Tuning a nanobody against an Alishewanella PAS domain

The target was a PAS fold-3 domain-containing protein from Alishewanella, possibly a single domain of it, with this sequence: MLEKYSQLTPGAFFILERDKVGDYRLPSASESIYRITGYSAKTLKRKPHLFFVNVHPDDILQLQQQIQLSGRELQQLYVKCRFLHAAGHWVWLSIKAAPQYLNSGVRWCGFTYVVNPQA

The binder was a 119-residue nanobody that began as: EVQLLESGGGLVQPGGSLRLSCAASGRTGNLLIMAWFRQAPGKERELVSEIFLNGFTRYADSVKGRFTISRDNSKNTLYLQMNSLKPEDTAVYYCNAFSVEGIDGYDYWGQGTLVTVSS

A model of the two together, with the target as the first chain:
Amino acid sequence: MLEKYSQLTPGAFFILERDKVGDYRLPSASESIYRITGYSAKTLKRKPHLFFVNVHPDDILQLQQQIQLSGRELQQLYVKCRFLHAAGHWVWLSIKAAPQYLNSGVRWCGFTYVVNPQA
Amino acid sequence: EVQLLESGGGLVQPGGSLRLSCAASGRTGNLLIMAWFRQAPGKERELVSEIFLNGFTRYADSVKGRFTISRDNSKNTLYLQMNSLKPEDTAVYYCNAFSVEGIDGYDYWGQGTLVTVSS
Repeated sequence: MLEKYSQLTPGAFFILERDKVGDYRLPSASESIYRITGYSAKTLKRKPHLFFVNVHPDDILQLQQQIQLSGRELQQLYVKCRFLHAAGHWVWLSIKAAPQYLNSGVRWCGFTYVVNPQA
Repeated sequence: EVQLLESGGGLVQPGGSLRLSCAASGRTGNLLIMAWFRQAPGKERELVSEIFLNGFTRYADSVKGRFTISRDNSKNTLYLQMNSLKPEDTAVYYCNAFSVEGIDGYDYWGQGTLVTVSS
């Protein structure tokens, strides 16, 4: 019997926005973001930079570069990064999002979920 | 419950310096973000600077290069070194702390300390 079903984790939809001066907002996220990150959608909406601060130091530059490239070129965002869960352990996140220009900046509509990186 | 007490405000001439302190007491073990806000007469309260538990800092554009935020976690104390003060820095300065307990986030505020920069 295959016992791989327990490796699937719930994902979270999100809307991320960046204005023309580079400030982020998180106008929407699924409630399941709480299980994934340990921070509720309400908390992340109030303190959006809390997400980026908890990205692993070795991963944050690549994440920022991929977001910048995605927004500049309107390319889909595909990135994996380590995130420090509020409970104090690292999780691997897969982040997939589609960018869209707005008059006020760039919007990403996306989905994030916990992954097991393949060896 | 967290209590915040600011000190170090006062009257200073343009070009001068002040150092603000904020002592935190009570249940201080989960203060993820500490910050300074200010409110000038007739204006809305604005973020001056914030510091995250892991040491990352952010500054309002108007104070970059002149103000330095720091925290001493052993003393539960937040600092703001303000150099090259200008009349437009005149305001009541408020200490803020943000904590997360489960799904809830809490902001705590001090009562403020007045900084006056006279021309």

The target site included helical residues Y34, T43, R46, H49, L50 and V53, and loop residues Y39, S40 and K47. Numbering here is sequential along each chain and follows no antibody scheme. All structures and outcomes were computed rather than measured, and real binding may differ.

Trial 1 made F98→V + V100→A in the binder's CDR3, where F98 had rested against target T43 and K47, and V100 against target Y39. The pair was predicted to destabilize the complex greatly. No reliable binding pose emerged. Shrinking both side chains probably removed useful packing, although their effects could not be separated.

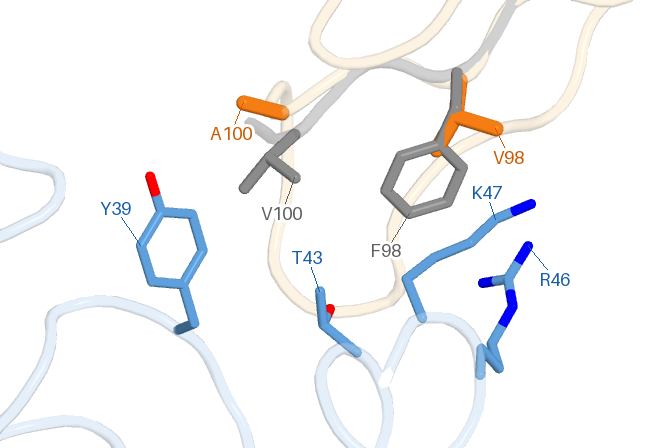
F98→V + V100→A overlaid on the template pose, with old side chains gray, new ones orange, and target Y39, T43, R46 and K47 blue. The close-ups each come from a single predicted structure, whose polar contacts are dashed; the description keeps to bonds found in a majority of the models.

Trial 2 combined F56→L + I103→L. F56 in CDR2 had touched target V53, while I103 in CDR3 had lain against target Y34 and made a backbone hydrogen bond to target S40. Much poorer binding was predicted. The variant could not be placed with confidence, suggesting that hydrophobicity alone was insufficient at one or both positions.

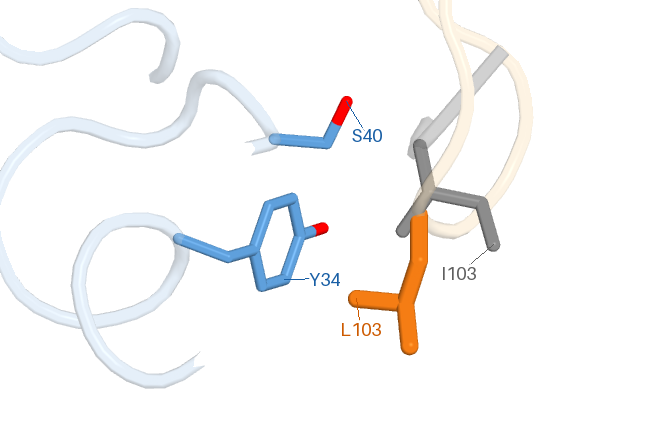
I103→L beside target Y34 and S40.

Trial 3 changed the same two residues with F56→W + I103→A. The computed result was a loss in complex formation, though a less severe one. The pose was again uncertain, and either the larger ring or the shortened side chain might have been responsible.

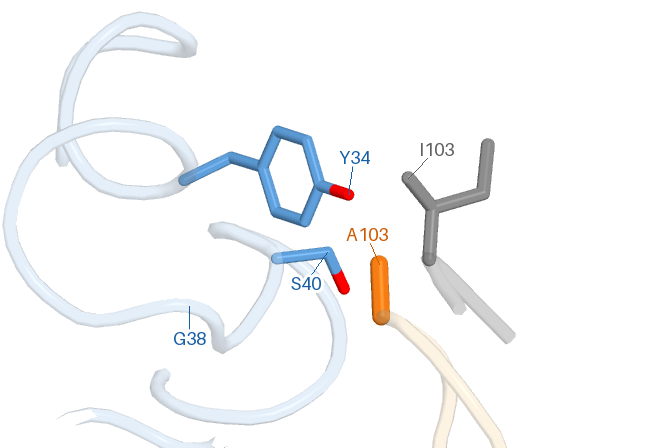
I103→A beside target Y34, G38 and S40.

Trial 4 made L32→E in CDR1, where leucine had only grazed target Y39. The variant held a large advantage in predicted binding and replaced the starting design as the template. E32 both packed against Y39 and hydrogen-bonded to it, and neighbouring binder I33 gained contact with target L50. Glutamate can accept a hydrogen bond from a tyrosine hydroxyl, as leucine cannot, which probably helped anchor the loop.

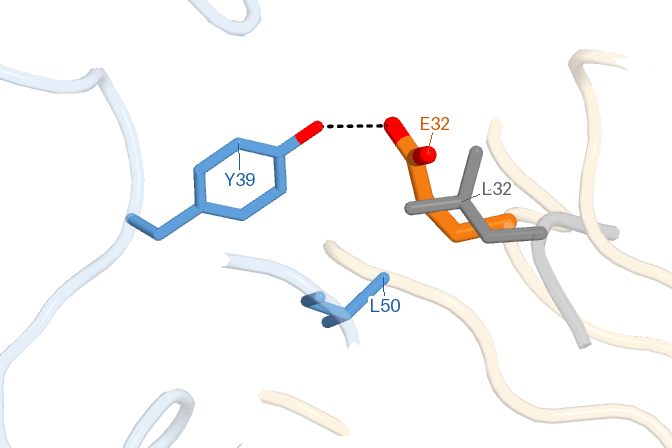
L32→E with target Y39 and L50.

Trial 5 tested E32→M + F98→E. In the template, E32 had bonded to target Y39, and F98 had lain across target T43, R46 and K47. The substitutions were predicted to destabilize the complex severely, and no dependable pose remained. Losing the hydrogen bond, the aromatic packing or both may have outweighed any attraction between the new glutamate and the basic target residues.

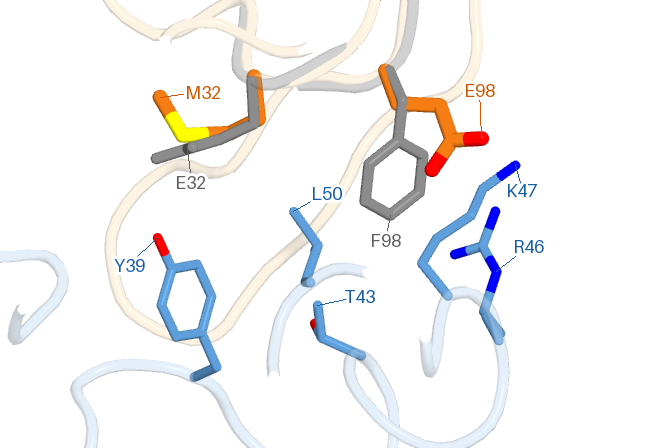
E32→M + F98→E overlaid on the template pose, near target Y39, T43, R46 and K47.

Trial 6 made D107→A in CDR3, where aspartate had formed salt bridges with target R46 and K47. Predicted binding was far poorer, with no trustworthy pose. This single substitution suggested that pairing a negative charge with that positive patch was important.

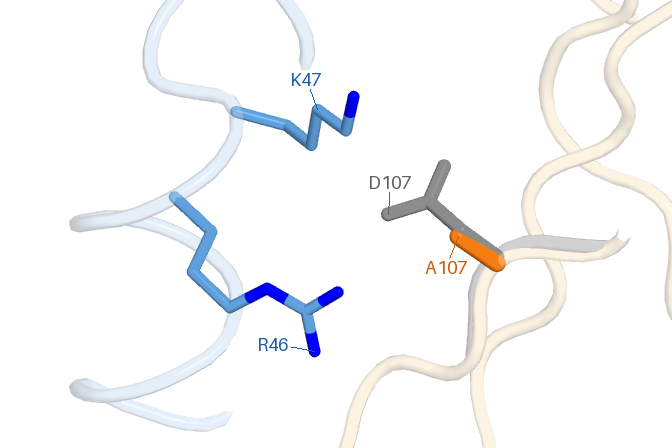
D107→A overlaid on the template pose, facing target R46 and K47.

Trial 7 introduced I103→R at the residue that had contacted target Y34 and S40. It made essentially no difference to modelled complex formation and was not kept. Arginine preserved both contacts and added a salt bridge to target E31. The contacts did not explain the absence of a gain, though the cost of drawing charges out of water can cancel their attraction.

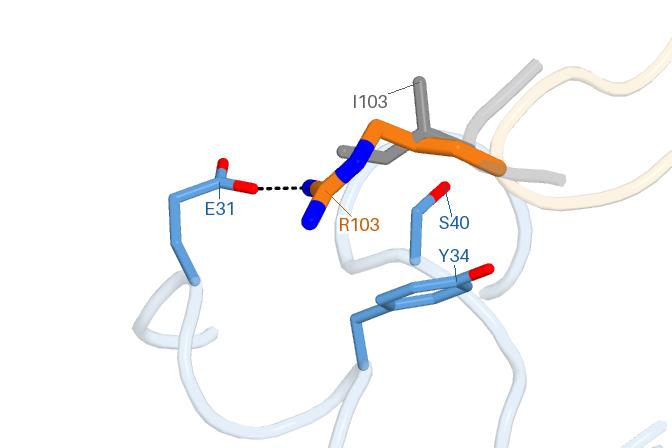
I103→R with target E31, Y34 and S40.

Trial 8 paired R58→L + D104→N. R58 in CDR2 had leaned on target H49, whereas D104 in CDR3 had only brushed target K42 and T43. The predicted advantage lay heavily with the template, and the variant's pose was unresolved. The closer contact made R58 the likelier cause, but the lost charge at binder position 104 could also have mattered.

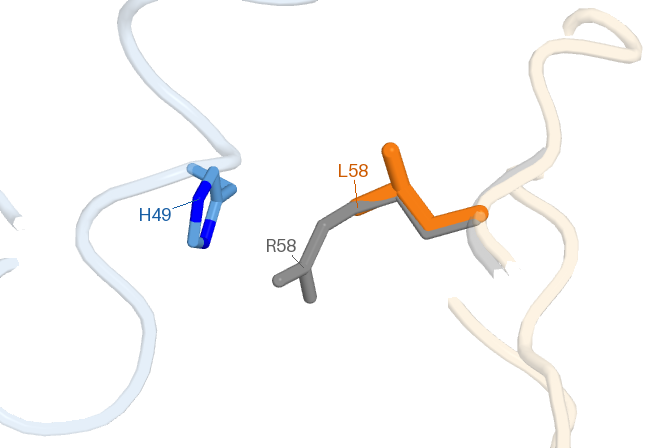
R58→L overlaid on the template pose, beside target H49.

Trial 9 made F52→Y + G105→S. F52 in CDR2 had covered target H49, L50 and V53, and G105 in CDR3 had made a backbone hydrogen bond to target R46. The pair was predicted to stabilize the complex and joined E32 in the template. Y52 touched the same residues as before, while S105 kept the backbone bond, packed against target T43 and added hydrogen bonds to T43 and R46. The serine hydroxyl offered a plausible explanation, but neither substitution was tested alone.

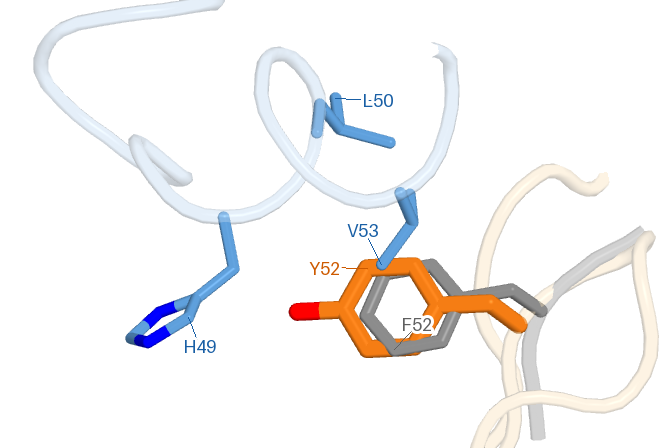
F52→Y against target H49, L50 and V53.

Trial 10 tested R58→Y, replacing the arginine that had rested on target H49. Binding was expected to be much poorer, and no convincing pose was found. Together with trial 8, this suggested that arginine's reach or charge supplied something that tyrosine and leucine lacked.

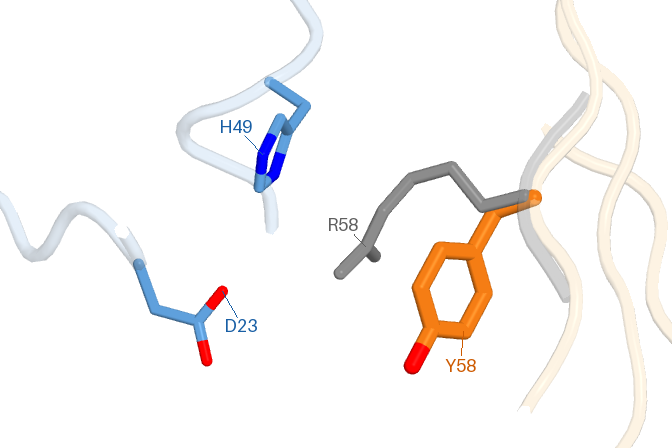
R58→Y overlaid on the template pose, near target D23 and H49.

Trial 11 combined Y52→R + S105→M. Y52 had sat on target H49, L50 and V53, and S105 had bonded to target T43 and R46. A large loss in complex formation was predicted, leaving the new contacts uncertain. Arginine probably suited the largely nonpolar patch poorly, and methionine replaced a hydroxyl with bulk; either could have been enough.

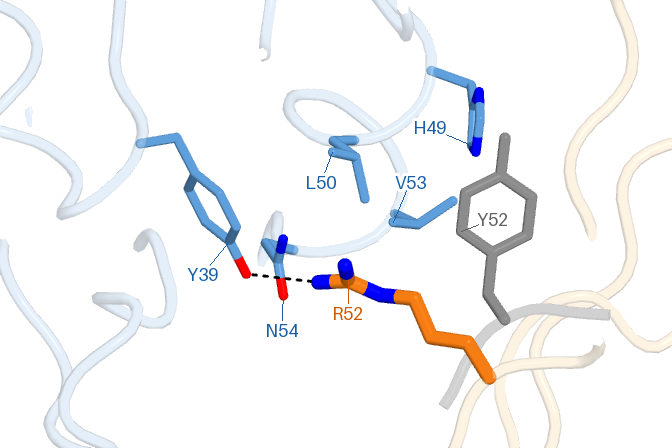
Y52→R near target Y39, H49, L50 and V53.

Trial 12 made S105→K alone, at the serine bonded to target T43 and R46. The template had a wide advantage in computed binding, and the variant lacked a credible pose. A long, positive side chain was probably crowded there, repelled by R46, or both.

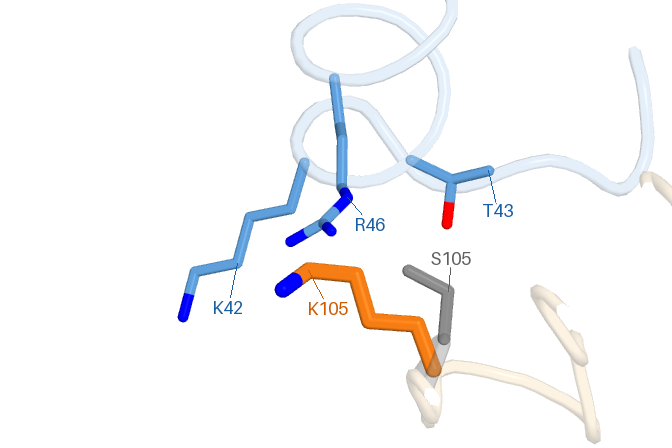
S105→K near target K42, T43 and R46.

Trial 13 tested F56→W alone, enlarging the ring that had touched target V53. It left the predicted stability of the complex about unchanged, and F56 was retained. Tryptophan still lay against V53, so either ring appeared adequate. This pointed to I103→A as the liability in trial 3, although the template had since changed.

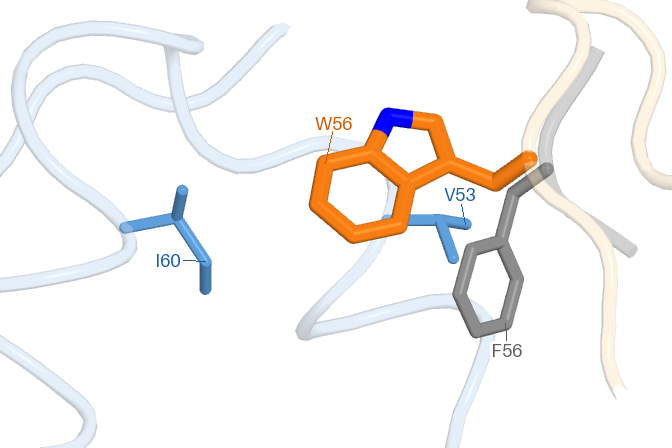
F56→W with target V53 and I60.

Trial 14 paired I103→R + S105→N. In this template, I103 had only its backbone bond to target S40, while S105 engaged target T43 and R46. Predicted binding was essentially unaffected, and the template stood. R103 kept the backbone bond and reached target Y34, while N105 hydrogen-bonded to T43 and R46 without serine's packing or backbone bond. Another compact, neutral polar residue could apparently serve there.

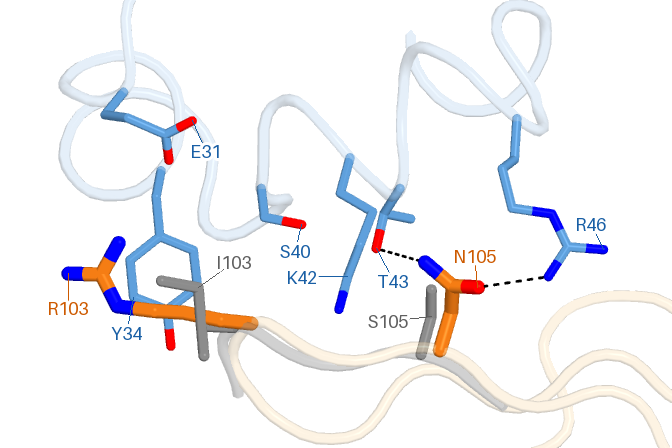
I103→R + S105→N among target E31, Y34, S40, T43 and R46.

Trial 15 made Y52→T + S105→T, replacing the ring over target H49, L50 and V53 and the serine beside target T43 and R46. The modelled consequence was a large loss in complex formation, with no well-defined pose. Threonine was probably too small to replace the ring, though its branching might also have hindered binder position 105.

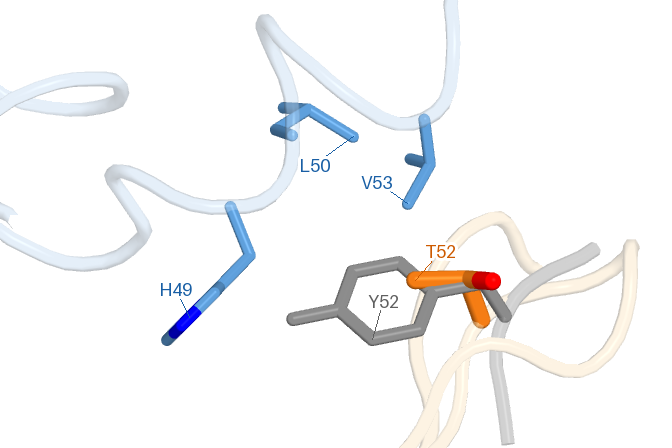
Y52→T facing target H49, L50 and V53.

Trial 16 introduced I103→E where the backbone had bonded to target S40. Predicted binding was roughly a tie, and isoleucine stayed. Glutamate kept that bond and lay against target Y34, as arginine had. Tolerance of opposite charges suggested that the backbone bond mattered more here than side-chain charge.

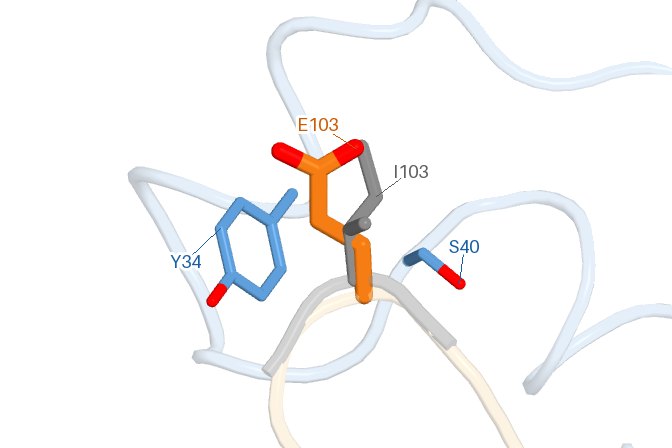
I103→E beside target Y34 and S40.

The best design overall carried L32→E + F52→Y + G105→S. It had a confidently modelled interface and was predicted to bind far better than the starting nanobody. Its sequence was: EVQLLESGGGLVQPGGSLRLSCAASGRTGNLEIMAWFRQAPGKERELVSEIYLNGFTRYADSVKGRFTISRDNSKNTLYLQMNSLKPEDTAVYYCNAFSVEGIDSYDYWGQGTLVTVSS

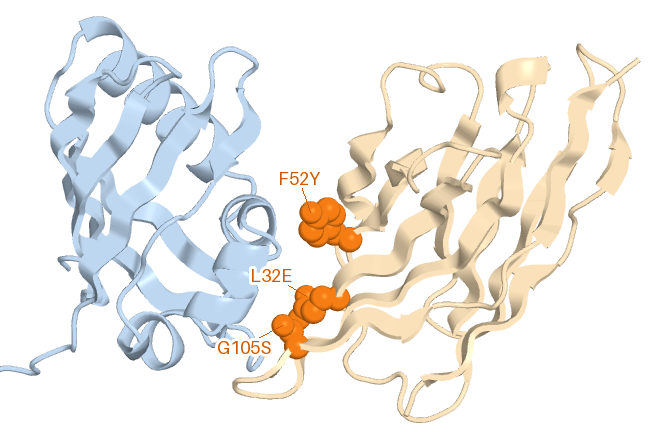
The final complex, with the target pale blue, the binder pale orange, and the side chains from L32→E + F52→Y + G105→S as orange spheres.

For this target, the predictions favored a glutamate at binder position 32 to hydrogen-bond with target Y39. Over target H49, L50 and V53, they favored aromatic rings at binder positions 52 and 56, with arginine at 58. Around target T43, R46 and K47, they favored aspartate at binder position 107 and serine or asparagine at 105. Binder F98 and V100 appeared worth keeping for their packing, although neither was changed alone. Binder position 103 accepted isoleucine, arginine or glutamate, each preserving the backbone bond to target S40.

The clearest binder changes to avoid were removing the acid at 107, placing lysine at 105 and exchanging arginine for tyrosine at 58. Less directly, the paired substitutions argued against giving up the rings at 52, 56 and 98 or trimming 103 to alanine.